User: How can a small helical binder grip a surface where short nonpolar patches lie among charged side chains and glycine-rich loops? The target is molybdopterin adenylyltransferase from the Terrabacteria group.

Target sequence: MLTAKVITVSDRSFCGEREDLSGPAVKNLLERAGYAVGAVEVLPDEQPRIESALIHAADEEKLALIVTTGGTGFAPRDVTPEATIKVCEKLAPGIPEAMRAASMQITPKACLSRAAAGIRGTSLIINLPGSPKGACENLQAVLEPIEHGIYILQGGKE

Starting minibinder: RSVLELYGEMASRMVGKSEEEQLAIVRETYERNSGDMSEDDLAEFARLALALLREFANPDGQYDV

Advisor: It must cover exposed carbon while leaving polar groups either in water or with suitable partners. Every structure and binding effect here is a computational prediction, not a measurement. Each mutant is compared with the parent sequence, the best design so far.

User: What does E9L+L48M+F56Y do?

Advisor: Binder E9 grazes target N28, while L48 and F56 rest on target L21 and K133. The predicted effect is strongly negative. L9 packs against N28 and Y56 keeps K133, but M48 only skims target E19 and L21. These modest shifts leave the large loss unexplained.

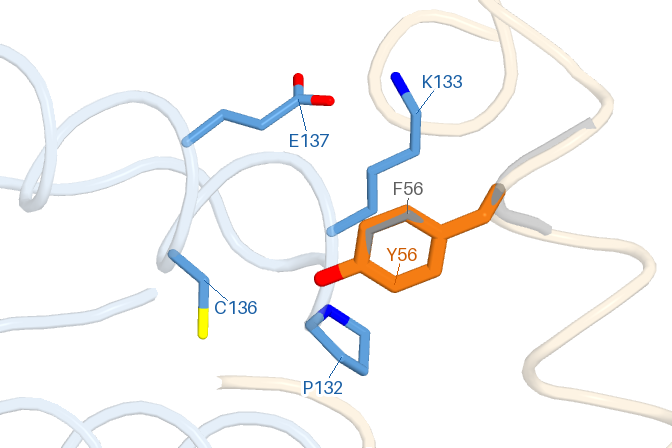
F56Y near target P132 and K133, with the old side chain gray, the new one orange and target residues blue. Here and below, any dashes link polar atoms that lie close in one sampled model; some don't hold up in repeat predictions, and the text doesn't count them.

User: And G8V+P59S+Y63I?

Advisor: G8 lightly touches target P24, A25 and N28; P59 meets target I106; Y63 covers target T107, K109 and A110. This mutant is expected to reduce affinity sharply. No reliable bound arrangement emerges, so contacts cannot identify a cause.

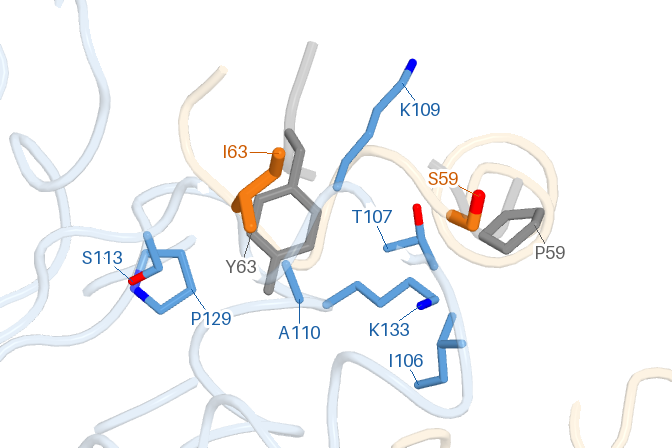
Y63I and P59S near target I106, T107 and K109.

User: What about E9T+F56L+Y63E?

Advisor: E9 borders target N28, F56 contacts target K133, and Y63 covers the target's K109 patch. The predicted effect is very negative. T9 hydrogen-bonds to N28 and L56 retains K133, but E63 has no stable partner. Binder S12 also loses a hydrogen bond to target R32, and V15 leaves target Q140, suggesting widespread loosening.

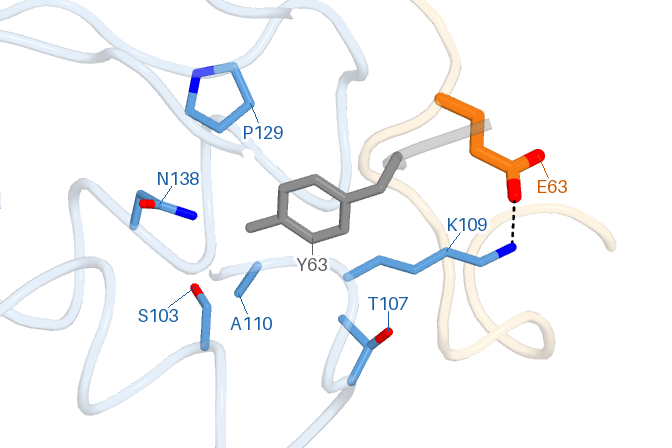
Y63E near target T107, K109 and A110.

User: What happens with R47E?

Advisor: R47 forms a salt bridge with target E19. Predicted affinity is essentially unchanged. E47 makes no lasting contact, so the bridge probably contributes little, as is common for pairs exposed to water.

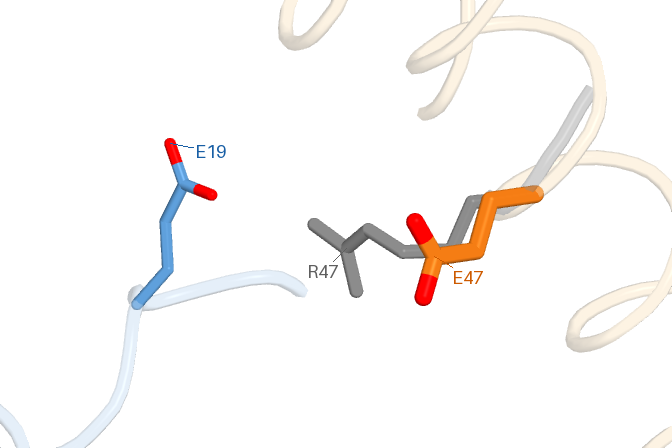
R47E beside target E19.

User: And Q62S?

Advisor: Q62 lies against target G134 and hydrogen-bonds to its backbone. The predicted effect is neutral, leaving the parent sequence in place. S62 bonds to target K133 and, through its backbone, target S131, apparently an even trade.

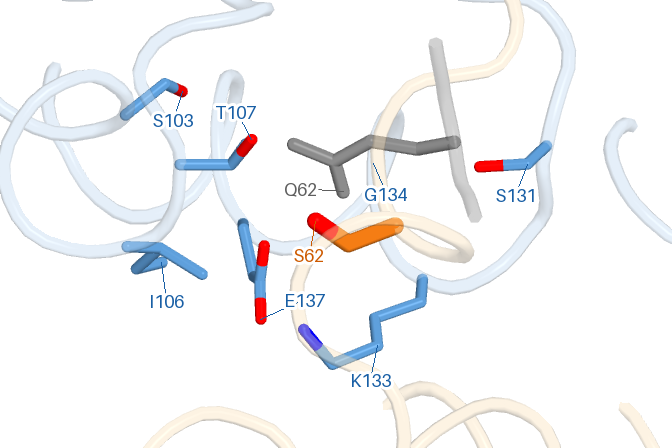
Q62S near target S131, K133 and G134.

User: How does Y7W+E9R+F56T fare?

Advisor: Y7 sits against target L21 and P132, E9 brushes target N28, and F56 meets target K133. Affinity is expected to fall greatly. The binder's placement becomes too uncertain to interpret any new contacts.

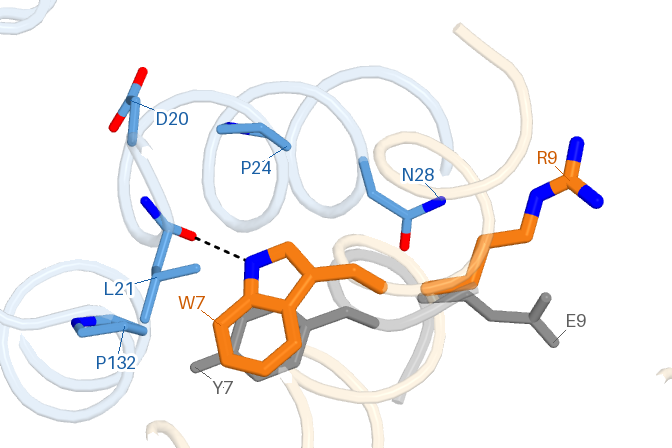
Y7W and E9R near target L21, N28 and P132.

User: What about L4H+F56W+N58W?

Advisor: L4 covers target E19 and P24; F56 leans on target K133, which N58 grazes. The predicted effect is strongly negative. H4 and W56 keep those partners, H4 adding a bond to the target D20 backbone, while W58 finds none. Binder D60 loses its salt bridge with target K109, which may outweigh new contacts made by the binder's tail.

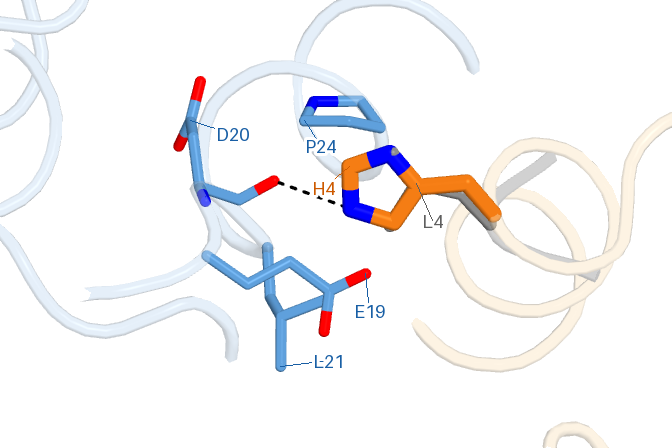
L4H near target E19, D20 and P24.

User: And G8Y+R13K+D64E?

Advisor: G8 faces the target helix around P24, R13 just reaches target R32, and D64 pairs with target K109. A large reduction in affinity is predicted. Y8 meets target L21 and P24, K13 meets R32, and E64 disengages. The new ring may crowd its neighbours, since L4 leaves target E19 and P24, and Y7 leaves target P132.

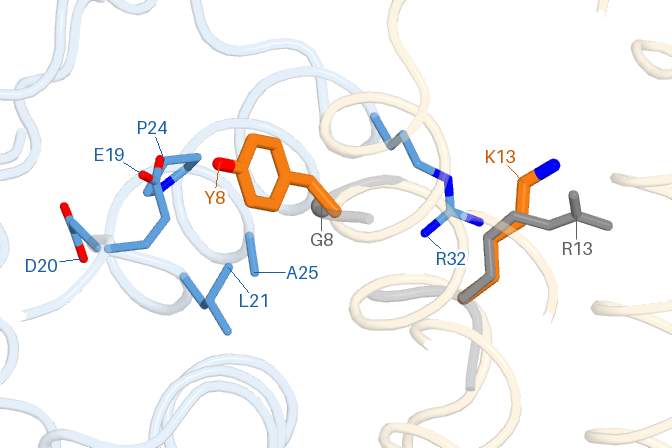
G8Y and R13K near target L21, P24 and R32.

User: What does E55M+G61A+V65Q do?

Advisor: E55 lies on target P132 and K133, hydrogen-bonding to target S131 and the K133 backbone; G61 and V65 lack stable partners. The predicted effect is positive, and this becomes the parent sequence. M55 keeps the packing without those bonds, A61 stays free, and Q65 brushes target R18 and S131. Methionine may suit the proline ring and lysine's carbon chain without the cost of burying a charge, though no substitution is isolated.

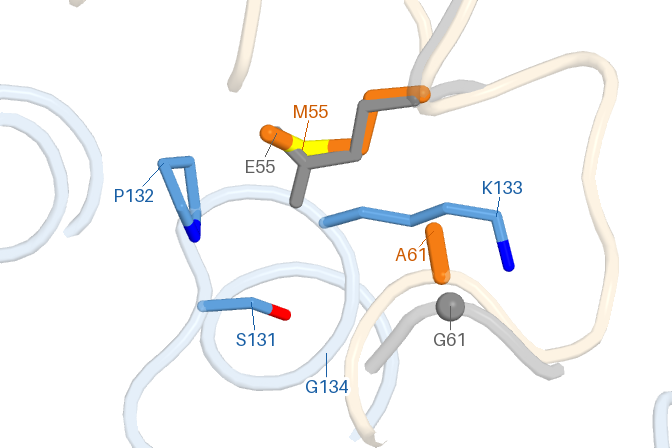
E55M and G61A near target S131, P132 and K133.

User: How about Y7P+S12F+R13W?

Advisor: Y7 contacts target L21 and P132. S12 nestles against target N28 and L29 and hydrogen-bonds to N28 and R32, which binder R13 skims. This mutant is expected to reduce affinity greatly. P7 retains only L21; F12 meets L29 and R32 without serine's bonds; W13 also meets R32. Proline may distort the first helix, and the large rings may add crowding.

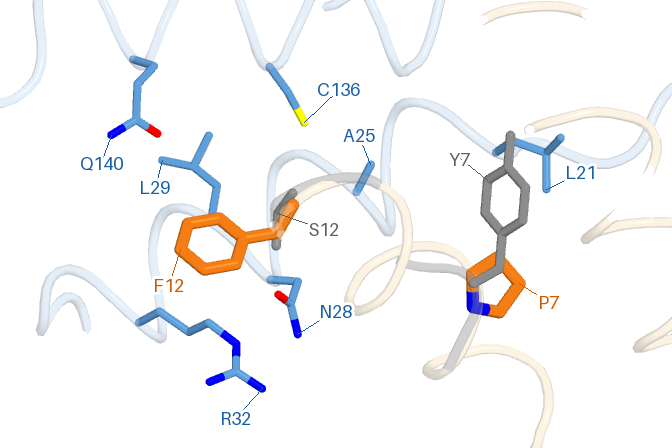
S12F and Y7P near target L21, N28, L29 and R32.

User: And G8Q alone?

Advisor: G8 makes glancing contact with target P24, A25 and N28. The predicted effect is strongly negative. Q8 presses on P24 and A25, but binder L4 loses P24 and L48 loses target L21. Glycine probably lets the helices approach closely, which also fits the valine and tyrosine mutants.

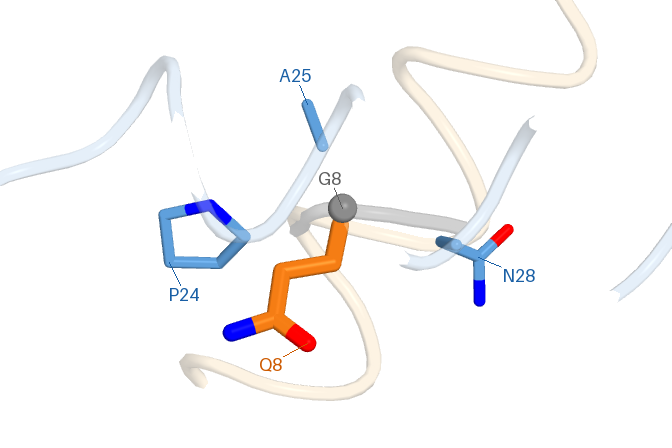
G8Q facing target P24, A25 and N28.

User: What about L4F+D60T+Y63W?

Advisor: L4 covers target E19 and P24; D60 bonds to target T107 and pairs with target K109; Y63 covers both and target A110. Predicted affinity drops steeply. F4 trades P24 for target L21, W63 extends to target S113, and T60 only grazes T107. The extra aromatic surface seemingly cannot replace the lost interactions.

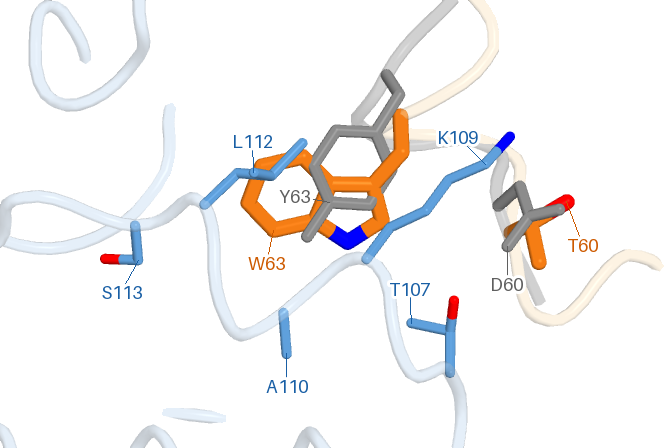
Y63W and D60T near target T107, K109 and S113.

User: And N58Y+P59Y+Q62T?

Advisor: N58 brushes target K133, P59 meets target I106, and Q62 now rests on target P129. The predicted effect is very negative. Y58 has no stable partner, Y59 covers target I106 and T107, and the T62 backbone bonds to target S131. Binder D60 again loses its bridge to target K109, a plausible cause.

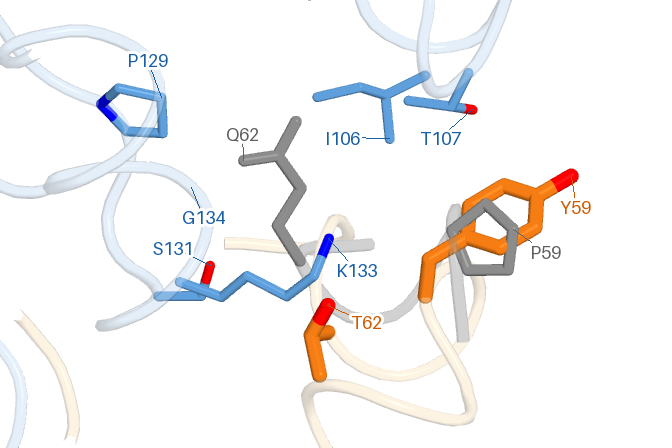
Q62T and P59Y near target I106, T107 and S131.

User: What does Q62S do in the current parent sequence?

Advisor: Here Q62 only packs against target P129. The substitution is expected to enhance affinity and is carried forward. S62 hydrogen-bonds to target K133 and E137, the A61 and D64 backbones bond to target S131 and G130, and Y63 reaches target L112. Serine may let the tail settle closer, and unlike before, it gives up no bond to target G134.

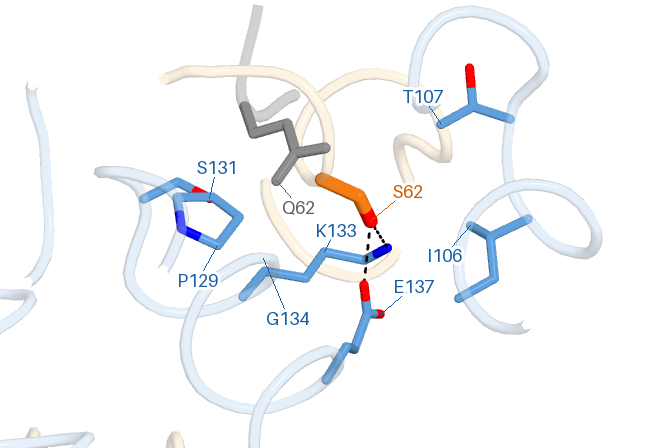
Q62S near target P129, K133 and E137.

User: How does L4T+Y63Q+D64I compare?

Advisor: L4 contacts target E19 and P24, Y63 contacts target K109 and L112, and D64 bonds backbone to backbone with target G130 and S131. Little change in affinity is expected, so the parent sequence stays. T4 bonds to E19 and keeps P24, Q63 keeps K109, and I64 preserves the backbone bonds, which apparently do not require aspartate.

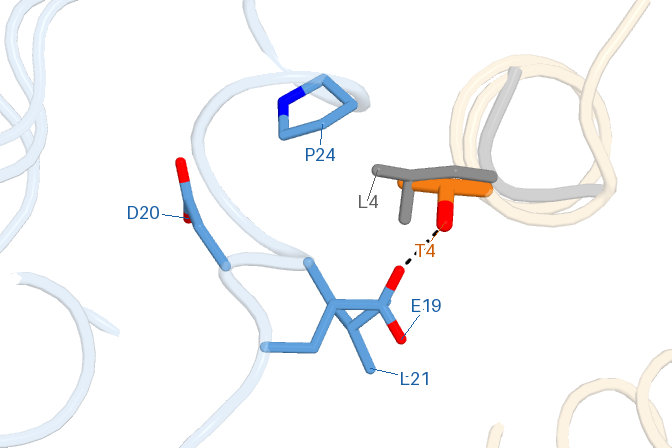
L4T near target E19 and P24.

User: And L4T+S12A+D64I?

Advisor: L4 and D64 start as just described, while S12 hydrogen-bonds to target N28 and R32. The predicted effect is neutral, and nothing is carried forward. T4 holds target E19 and P24, I64 shifts to target K109, and A12 fits against target N28 and L29. Small size may matter more at position 12 than the hydroxyl.

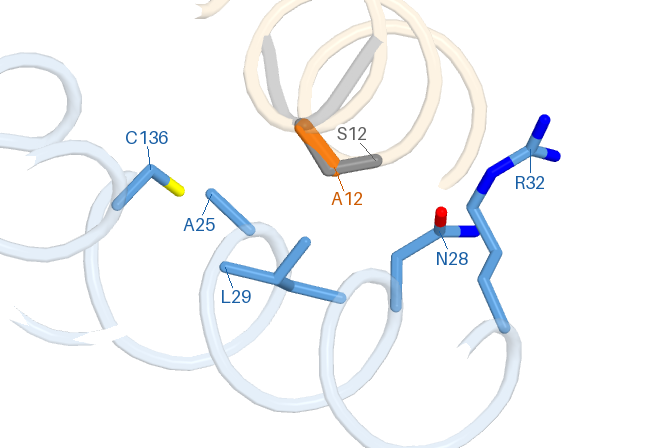
S12A near target N28, L29 and R32.

User: What about L4Y+R13E+Y63F?

Advisor: L4 covers target E19 and P24, R13 skims target R32, and Y63 meets target K109 and L112. This mutant is expected to reduce affinity. E13 forms no salt bridge and F63 keeps both partners, while Y4 swaps P24 for target L21. That shift, also seen with phenylalanine, may be responsible.

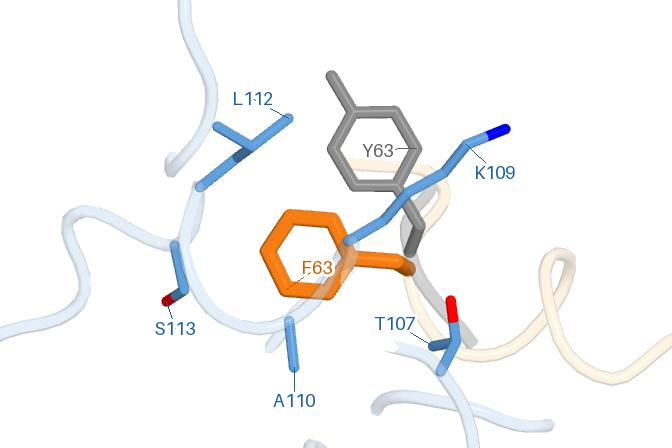
Y63F near target K109 and L112.

User: Which design is best overall?

Advisor: It is the starting binder with E55M+G61A+Q62S+V65Q, whose combined predicted effect is strongly positive, with a confidently modelled interface.

Final sequence: RSVLELYGEMASRMVGKSEEEQLAIVRETYERNSGDMSEDDLAEFARLALALLRMFANPDASYDQ

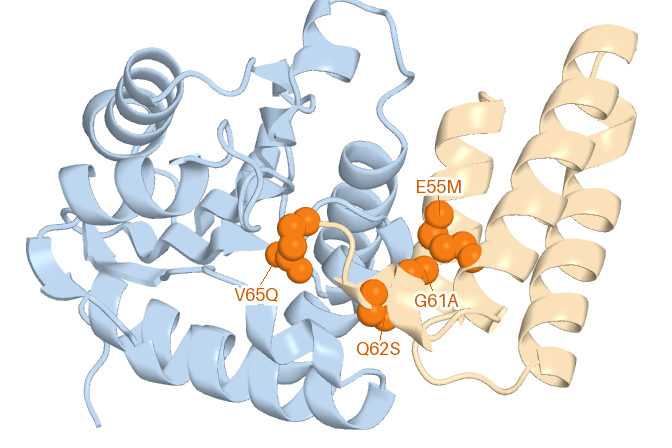
The final complex, with the target pale blue, the binder pale orange and substituted side chains as orange spheres.

User: What does this target want from a binder?

Advisor: The predictions favor a close-fitting first helix: glycine at binder position 8, a small residue at 12, and leucine or threonine at 4 against target P24. Y7 and V15 supply packing around target L21 and C136, respectively.

Along target P132 and K133, the favored design places nonpolar M55 and F56. Its acidic D60 pairs with target K109, and small, polar S62 bonds to target K133 and E137. The tail backbone engages target G130 and S131, while Q65 reaches target G71 and T72. Charge at binder positions 47 and 64 appears dispensable.

The predictions argue against bulk at position 8. They also disfavor aromatic rings at 4, replacing Y7 or F56, and disturbing the D60 salt bridge, though those warnings come only from combined substitutions.